Scientist: An arginine sits on one helix of this site, offering a charged tip and a long aliphatic stem beside a patch of valine, alanine and leucine. The target is a PF03932 family protein, CutC, from Acidobacteriota, and its partner is a 64-residue minibinder.

Target sequence: MSSLPLLEICLESVESAVAAERGGAQRVELCANLLEGGTTPSAGTIRAARERLTIGISVMVRPRGGDFLYSDAEFDAMRHDITMAKELGADGIVLGLLKPDGTVDVKRTRVLAALAAPLPVTFHRAIDVTRDLPEALEAVIAAGAARVLTSGGKSSVADAIPVVRSMTEQAGDRIRVMPGCGITLANILDIARGTGAQELHIALDEPVESGMNYRKPGIPMGGVADREFVTFTTAEASVRDVMKRLETLRSSVAV

Starting binder: GLEDMTEEELEEYIVAIIYEIDDTEDAIVAAGEGAPGNDARRARVAELQVLLAEVLRELQKFYE

The two are predicted to dock like this:
């Protein structure tokens, strides 16, 4: 009977997925490379997560960082990744595809949503960089997505609560509008109440010091400086704190 | 029949059906509003949409 919003945690490792479940989240969005906003996780990561989790696993299908205008080869990779994720036990697929004019690519999204069937598809924050959000929302519905993840066209959904509320009203029962990006422990109740959303998407990864004793200085492994001896993981306690905060919505009947 | 197809065969069939719907809808637009062949094209799209629903129903059995 709970009317509490469902909590989905965006994360990029098996350990983070286990921590999210232990902290009380109802779903994870499993990615690689959150530095680029999330790309498709490896088959091994999906399998290892499936073996350890009982909660929902939505798998990101995004072949690279950058824009959402994919070549034929990249689209083909996305089709294979959907089939792989289904075989490995995913509960949902996350994707987003645009055309050069800033509209949703309805045809290609429809193909991928049909291929993902019967798994629900979430259209991700590619919608936030479309030319017109009301137009894009109708396109995402027409493409057969079950959910859309949005920050209301802003860098943080905290700055777009009325826009996301309007999108929720436009959508009605046709698609679930899930706010995400910029949600924190401090603002989550305002966002939940202000948007009326039934599901919330949050990233809770924090830097964790490497266990390496020997550390060779001055050898970069990637394009972002000073990342060689830190990882970013989701702490169970952080998820539990968010769950505890959300539980106050149940007890806030002050009439 | 559909009940004899594997999950992979059903998924491939779904993709083929979607491509035919898309191609037929593109032909409707290219021919122009009111073109004589478009009634048959619309009937084919409707037929394909019914078939798609049937294939999706069969595919869902693999997930029950």
């Amino acid at each position: 009977m709970s009317s509490l919003p469902l909590l989905e945690i965006c994360l990029e490792s098996v350990e983070s997925a286990v921590a999210a479940e232990r902290g009380g989240a109802q779903r994870v969005e499993l990615c690689a490379n959150l530095l680029e906003g999330g790309t498709t996780p490896s088959a091994g990561t999906i399998r290892a997560a499936r073996e350890r989790l009982t909660i929902g696993i939505s798998v990101m299908v995004r072949p690279r960082g950058g824009d959402f205008l994919y070549s034929d080869a990249e689209f083909d990779a996305m089709r294979h990744d959907i089939t792989m994720a289904k075989e490995l036990g995913a509960d949902g697929i996350v994707l987003g595809l645009l055309k050069p004019d800033g509209t949703v690519d309805v045809k290609r999204t429809r193909v991928l949503a049909a291929l993902a069937a019967p798994l629900p598809v979430t259209f991700h924050r590619a919608i936030d960089v479309t030319r017109d959000l009301p137009e894009a929302l109708e396109a995402v519905i027409a493409a057969g997505a079950a959910r859309v993840l949005t920050s209301g066209g802003k860098s943080s959904v905290a700055d777009a609560i009325p826009v996301v509320r309007s999108m929720t009203e436009q959508a009605g029962d046709r698609i679930r509008v899930m706010p995400g990006c910029g949600i924190t422990l401090a603002n989550i109740l305002d966002i939940a109440r202000g948007t009326g959303a039934q599901e919330l998407h949050i990233a809770l990864d924090e830097p964790v010091e490497s266990g390496m004793n020997y550390r060779k200085p001055g050898i970069p492994m990637g394009g972002v400086a000073d990342r060689e001896f830190v990882t970013f993981t989701t702490a169970e306690a952080s998820v539990r704190d968010v769950m505890k905060r959300l539980e106050t919505l149940r007890s806030s009947v002050a009439v | 029949g559909l009940e004899d197809m594997t999950e992979e065969e059903l998924e491939e069939y779904i993709v083929a059906i979607i491509y035919e719907i898309d191609d037929t809808e593109d032909a409707i637009v290219a021919a122009g509003e009111g073109a004589p062949g478009n009634d048959a094209r619309r009937a084919r799209v409707a037929e394909l949409q019914v078939l798609l629903a049937e294939v999706l129903r069969e595919l869902q059995k693999f997930y029950e």

How do the two meet?

Colleague: Every structure and binding verdict here comes from computation, not experiment. That arginine is Arg110. Target residues we discuss are numbered 75 or higher; lower numbers are the binder's. On the binder's first helix, Ile14, Ile18 and Tyr19 cover the target's Val111 and Ala114, while Glu11, Asp22 and Asp26 form salt bridges with Lys86, Arg110 and Lys107, respectively. The second helix rests against the target's Pro118 loop. This design is our reference until a candidate outranks it.

Scientist: Is p.Val15Phe tolerated without loss of affinity?

Colleague: No, predicted affinity falls. Val15 only grazes the target's Arg79 and Val111. A phenyl ring may be too bulky between the helices, but the candidate has no reliable placement to confirm that.

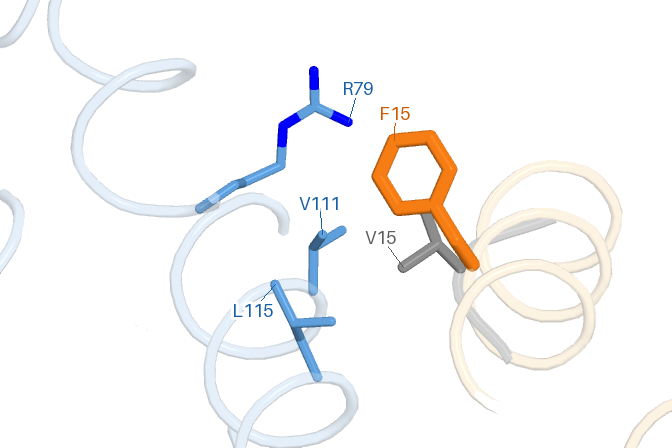
The p.Val15Phe candidate is overlaid on the reference pose, with the old side chain gray, the new one orange, and target Arg79, Val111 and Leu115 blue. In every panel, a dashed line is a polar contact in that particular model; the text follows the consensus of the predictions, so the two can differ.

Scientist: Does p.Asp26Gln weaken or strengthen the binder's grip?

Colleague: It weakens the modelled grip. Asp26 pairs with the target's Lys107, and neutral glutamine cannot form a salt bridge. The missing charge is a plausible cause, though how this candidate sits is uncertain.

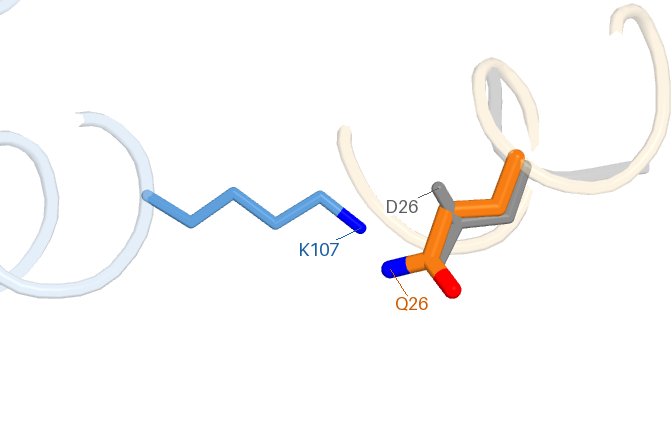
The p.Asp26Gln candidate is overlaid on the reference pose beside target Lys107.

Scientist: What is your best estimate for p.Tyr19Lys/p.Asp22Pro: stronger, weaker or preserved binding?

Colleague: Weaker, by the computed estimate, with no dependable arrangement on the target. In the reference, Tyr19 covers Val111, and Asp22 leans on Lys107 while pairing with Arg110. Lysine brings positive charge toward a basic surface and proline tends to disrupt helices, so either could be responsible.

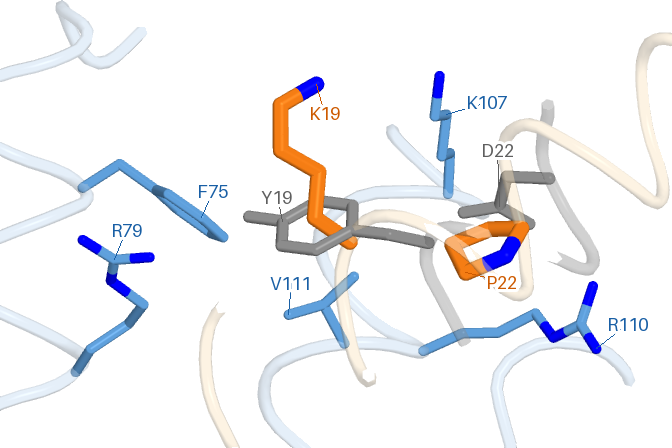
The substitutions p.Tyr19Lys/p.Asp22Pro appear with target residues including Lys107, Arg110 and Val111.

Scientist: Does p.Glu25Leu/p.Leu59Phe/p.Tyr63Gln weaken or strengthen the association?

Colleague: It is predicted to weaken it. Glu25 only brushes the target's Arg110, but Leu59 lies against Ala117 and Pro118, and Tyr63 against Lys86, Pro118 and Leu119. Reshaping both loop contacts may spoil the fit, although the new contacts are unresolved and no substitution is isolated.

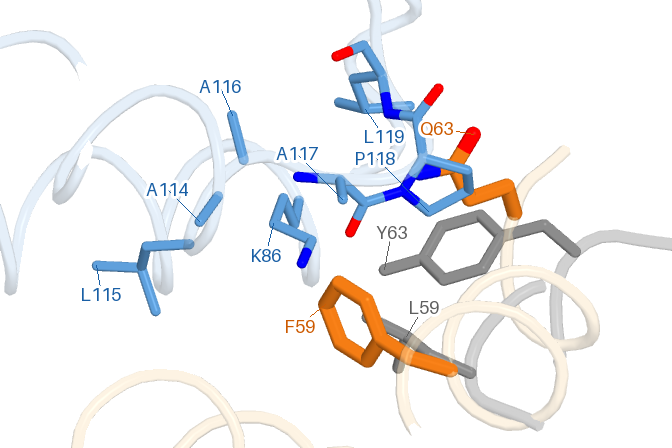
The substitutions p.Leu59Phe/p.Tyr63Gln are overlaid on the reference pose near target Lys86, Ala117, Pro118 and Leu119.

Scientist: Is binding better after p.Glu11Leu, or not?

Colleague: No, predicted binding is worse. Glu11 pairs with the target's Lys86 and touches Leu115. Leucine could supply the nonpolar contact but not the polar one, which may explain why no convincing complex emerges.

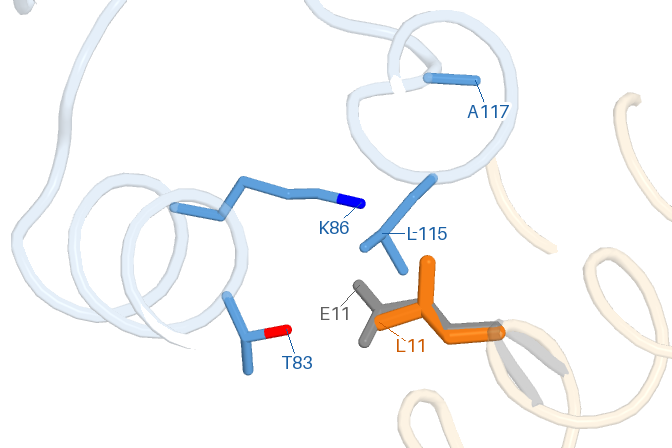
The p.Glu11Leu candidate is overlaid on the reference pose near target Thr83, Lys86 and Leu115.

Scientist: Would swapping the reference for p.Tyr19Val improve our binder?

Colleague: No, that is a predicted setback. The shorter valine may lose tyrosine's contact with the target's Val111, which this particular reference may depend on. The candidate's position is too uncertain to tell.

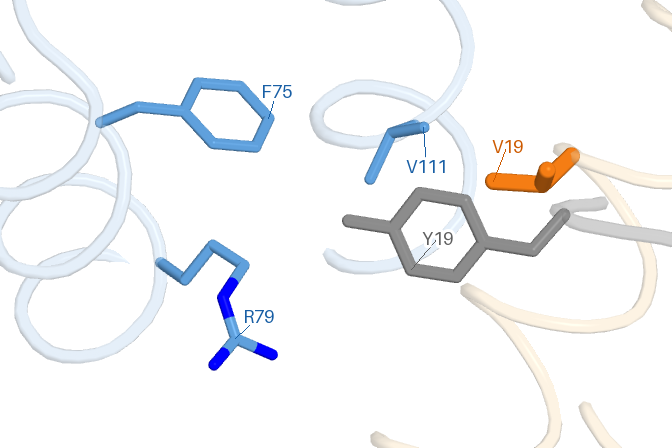
The substitution p.Tyr19Val appears with target Phe75, Arg79 and Val111.

Scientist: Is p.Ile14Leu/p.Tyr63Ile tolerated without loss of affinity?

Colleague: No, affinity is expected to drop, and the binding geometry is unclear. Leucine changes the shape facing the target's Ala114, while isoleucine removes the ring spanning Lys86, Pro118 and Leu119. Both candidates lacking Tyr63 fare worse, hinting that the ring matters, but both carry other substitutions.

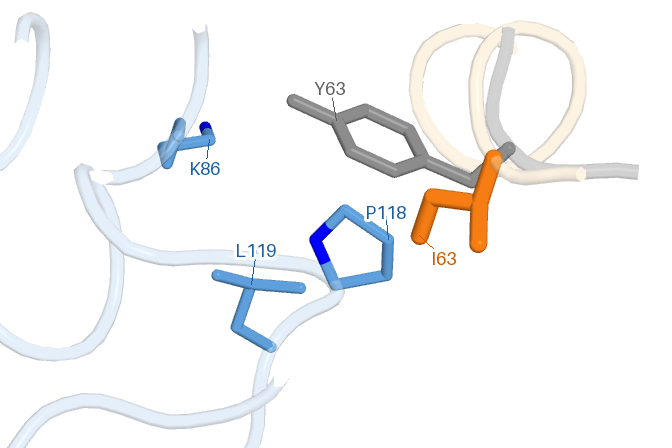
The substitution p.Tyr63Ile is overlaid on the reference pose beside target Lys86, Pro118 and Leu119.

Scientist: Can you tell me whether p.Glu11Arg/p.Ile14Leu/p.Val15Glu loosens or tightens the grip?

Colleague: It loosens the predicted grip. Arginine reverses the charge that faces the target's Lys86, glutamate puts an acid near nonpolar Val111, and the side chain against Ala114 changes again. Repulsion or a buried charge could contribute, but there is no trustworthy structure to decide.

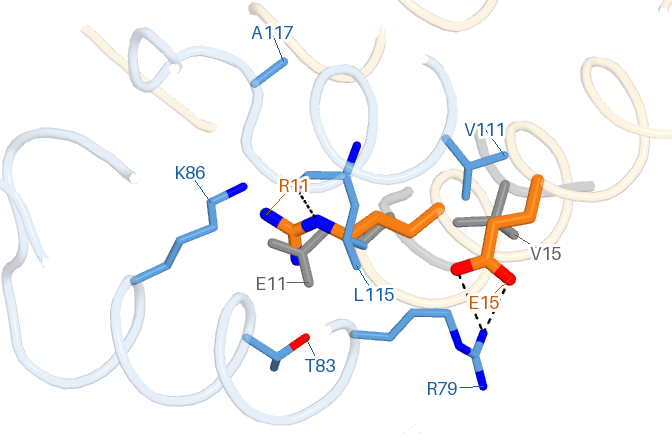
The substitutions p.Glu11Arg/p.Val15Glu appear with target residues including Arg79, Lys86, Val111 and Leu115.

Scientist: Would you estimate that p.Glu11Tyr/p.Tyr19Leu strengthens, weakens or preserves binding?

Colleague: Weakens, according to the prediction. The acid facing the target's Lys86 and the ring on Val111 go together, and the binder finds no well-defined seat. Single substitutions at each position also hurt this reference, so either may contribute.

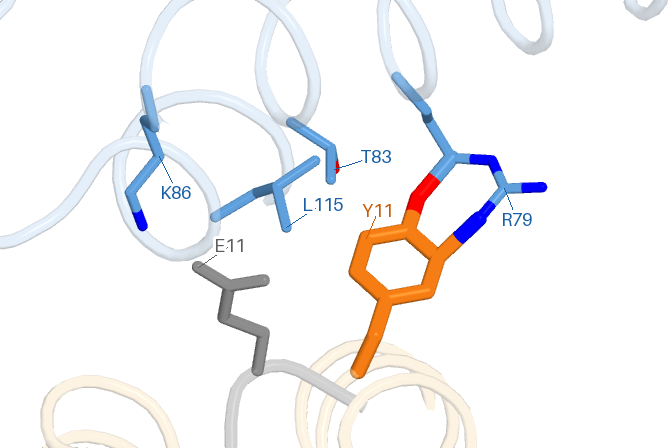
The substitution p.Glu11Tyr appears with target Arg79, Thr83, Lys86 and Leu115.

Scientist: Does p.Glu7Arg/p.Ile18Val weaken or strengthen the association?

Colleague: It strengthens the modelled association and becomes the reference. Glu7 hardly reaches the target's Lys86, whereas Arg7 lies against Thr83 and forms a salt bridge with Glu87. Val18 keeps Arg110 and Val111 but gives up Ala114.

Elsewhere, Glu11 trades its Lys86 bridge for a hydrogen bond to Thr83, Glu12 pairs with Arg79, Leu56 replaces Leu59 against Ala117, and Tyr63 leaves Pro118. The binder seems to settle differently, and neither substitution can take sole credit.

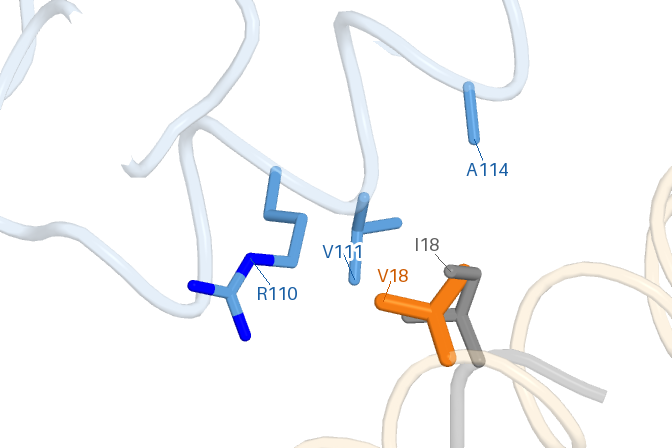
The substitution p.Ile18Val appears with target Arg110, Val111 and Ala114.

Scientist: Is binding better after p.Arg7His/p.Ile21Gln/p.Asp22Gln, or not?

Colleague: Better, in the prediction, so all three carry forward in a new reference. Where Ile21 skims the target's Arg110, Gln21 rests on it and makes a hydrogen bond. Gln22 stays against Lys107 and exchanges the Arg110 salt bridge for a hydrogen bond. Tyr19 also reaches Lys107, whose acidic partner switches from Asp26 to Asp23.

His7 loses the Glu87 bridge and merely grazes Thr83. The amides, well suited to accepting hydrogen bonds from arginine, may outweigh that loss.

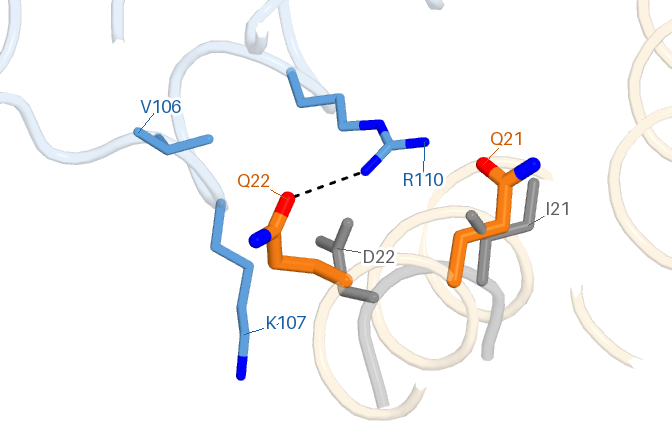
The substitutions p.Ile21Gln/p.Asp22Gln appear with target Val106, Lys107 and Arg110.

Scientist: Would replacing the reference with p.Glu11Asp/p.Val15Ala/p.Glu25Asp be an improvement?

Colleague: No, it is a large predicted setback. Asp11 still touches the target's Leu115, but loses the Thr83 hydrogen bond and pairs with Arg79. That arginine also gains Glu8 and loses Glu12. Ala15 fits against Val111, and Asp25 keeps the Arg110 bridge that Glu25 makes in the current reference. Shortening three side chains may force a poorer polar network, though the contacts don't explain so large a drop.

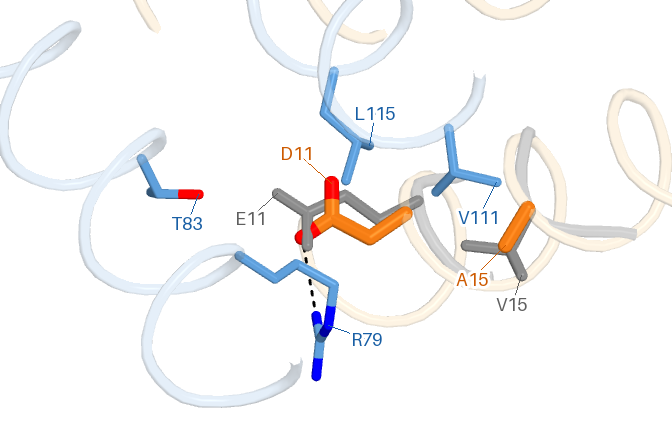
The substitutions p.Glu11Asp/p.Val15Ala appear with target Arg79, Thr83, Val111 and Leu115.

Scientist: Is p.Tyr19Phe/p.Gln21Leu/p.Ala46Glu tolerated without loss of affinity?

Colleague: Yes, predicted affinity is about the same, and the reference stays. Phe19 meets the target's Lys107 and Val111 without a hydroxyl. Leu21 stays against Arg110 but loses the hydrogen bond, Val15 gains contact with Arg79, and position 46 has no lasting target contact either way. Nonpolar packing may compensate for the lost bond.

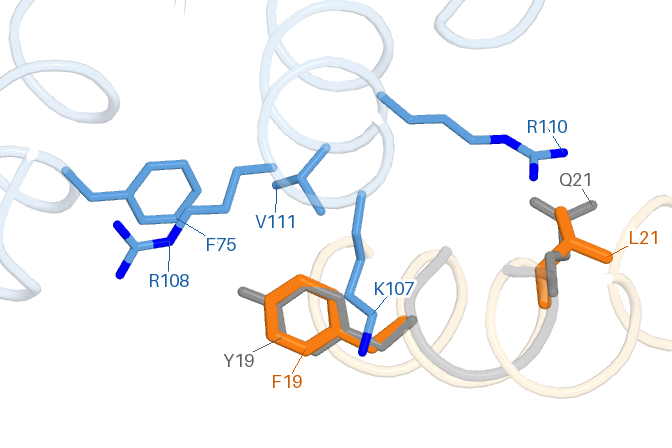
The substitutions p.Tyr19Phe/p.Gln21Leu appear with target residues including Lys107, Arg110 and Val111.

Scientist: Does p.Glu12Gln/p.Gln60Phe weaken or strengthen the grip?

Colleague: It weakens the computed grip. Glu12's salt bridge with the target's Arg79 fades to a glancing contact, although Glu8 picks up that arginine. Phe60 rests on Pro118, as glutamine does. The lost charge seems the likelier cause, but it is not isolated.

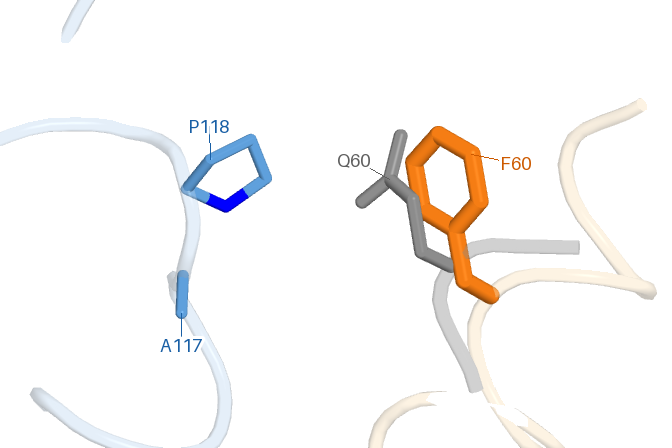
The substitution p.Gln60Phe appears with target Ala117 and Pro118.

Scientist: What is your estimate for p.Leu56Gln: does it strengthen, weaken or preserve binding?

Colleague: It greatly strengthens predicted binding and becomes the reference. Leu56 by now only skims the target's Ala114 and Ala117. Gln56 hydrogen-bonds to the Ala114 backbone and settles against Ala117. Carbonyls near a helix end often lack partners, which probably makes an amide donor valuable here.

Meanwhile, Ile14 gains contact with Ala114, and Val15 with Leu115. Gln22 moves its hydrogen bond from Arg110 to the Lys107 backbone, while Tyr19 and Asp23 release Lys107.

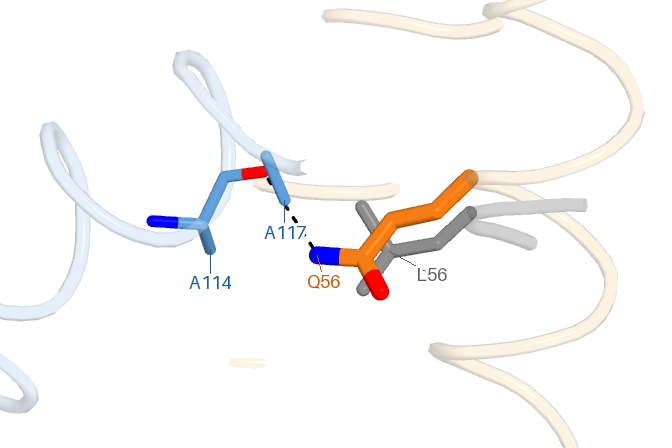
The substitution p.Leu56Gln appears with target Ala114 and Ala117.

Scientist: Does p.Tyr19Ile weaken or strengthen the association?

Colleague: Neither appreciably, as modelled, so the reference keeps tyrosine. Ile19 loses the target's Val111 and finds no steady replacement. Since valine hurts the starting design, the importance of this position seems to depend on how well the rest of the interface holds.

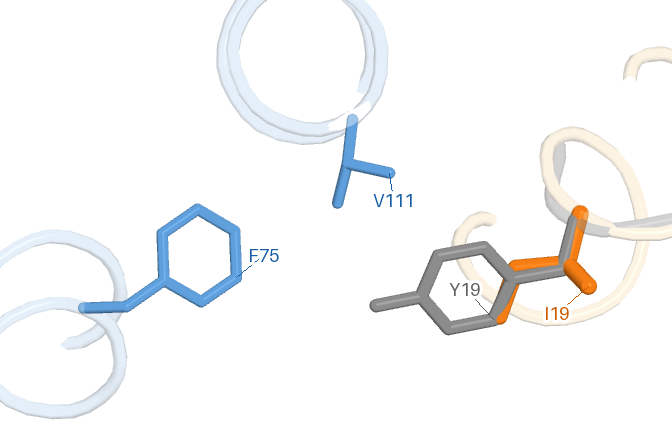
The substitution p.Tyr19Ile appears with target Phe75 and Val111.

Scientist: Which candidate ranks highest overall?

Colleague: The one carrying p.Glu7His/p.Ile18Val/p.Ile21Gln/p.Asp22Gln/p.Leu56Gln relative to the start. Its predicted binding is far better, and its interface is modelled with confidence.

Its sequence: GLEDMTHEELEEYIVAIVYEQQDTEDAIVAAGEGAPGNDARRARVAELQVLLAEVQRELQKFYE

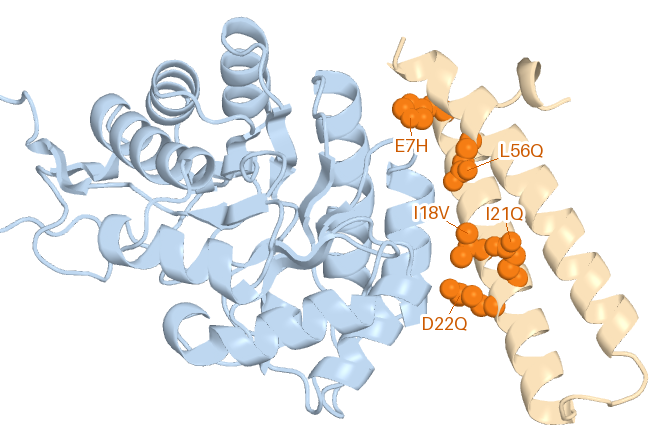
The final complex shows the target in pale blue and the binder in pale orange, with side chains that differ from the start as orange spheres.

Scientist: So what does this target want from a binder?

Colleague: The predictions favor a nonpolar center with polar edges. Binder Ile14, Val15 and Val18 cover the target's Val111, Ala114 and Leu115. At one end, Glu11 bonds to Thr83 and Glu12 pairs with Arg79. At the other, Gln21 and Glu25 engage Arg110, while Gln22 and Asp26 engage Lys107. On the second helix, Gln56 reaches the Ala114 backbone and gives the clearest single gain, with Gln60 against Pro118 and Tyr63 against Lys86 and Glu87.

In the starting design, the predictions disfavor leucine at 11, phenylalanine at 15, valine at 19 and neutral glutamine at 26. Combined substitutions also caution against proline at 22, neutralizing Glu12, replacing Tyr63, or shortening 11, 15 and 25 together. In the higher-ranked designs, positions 19 and 21 appear to tolerate nonpolar alternatives.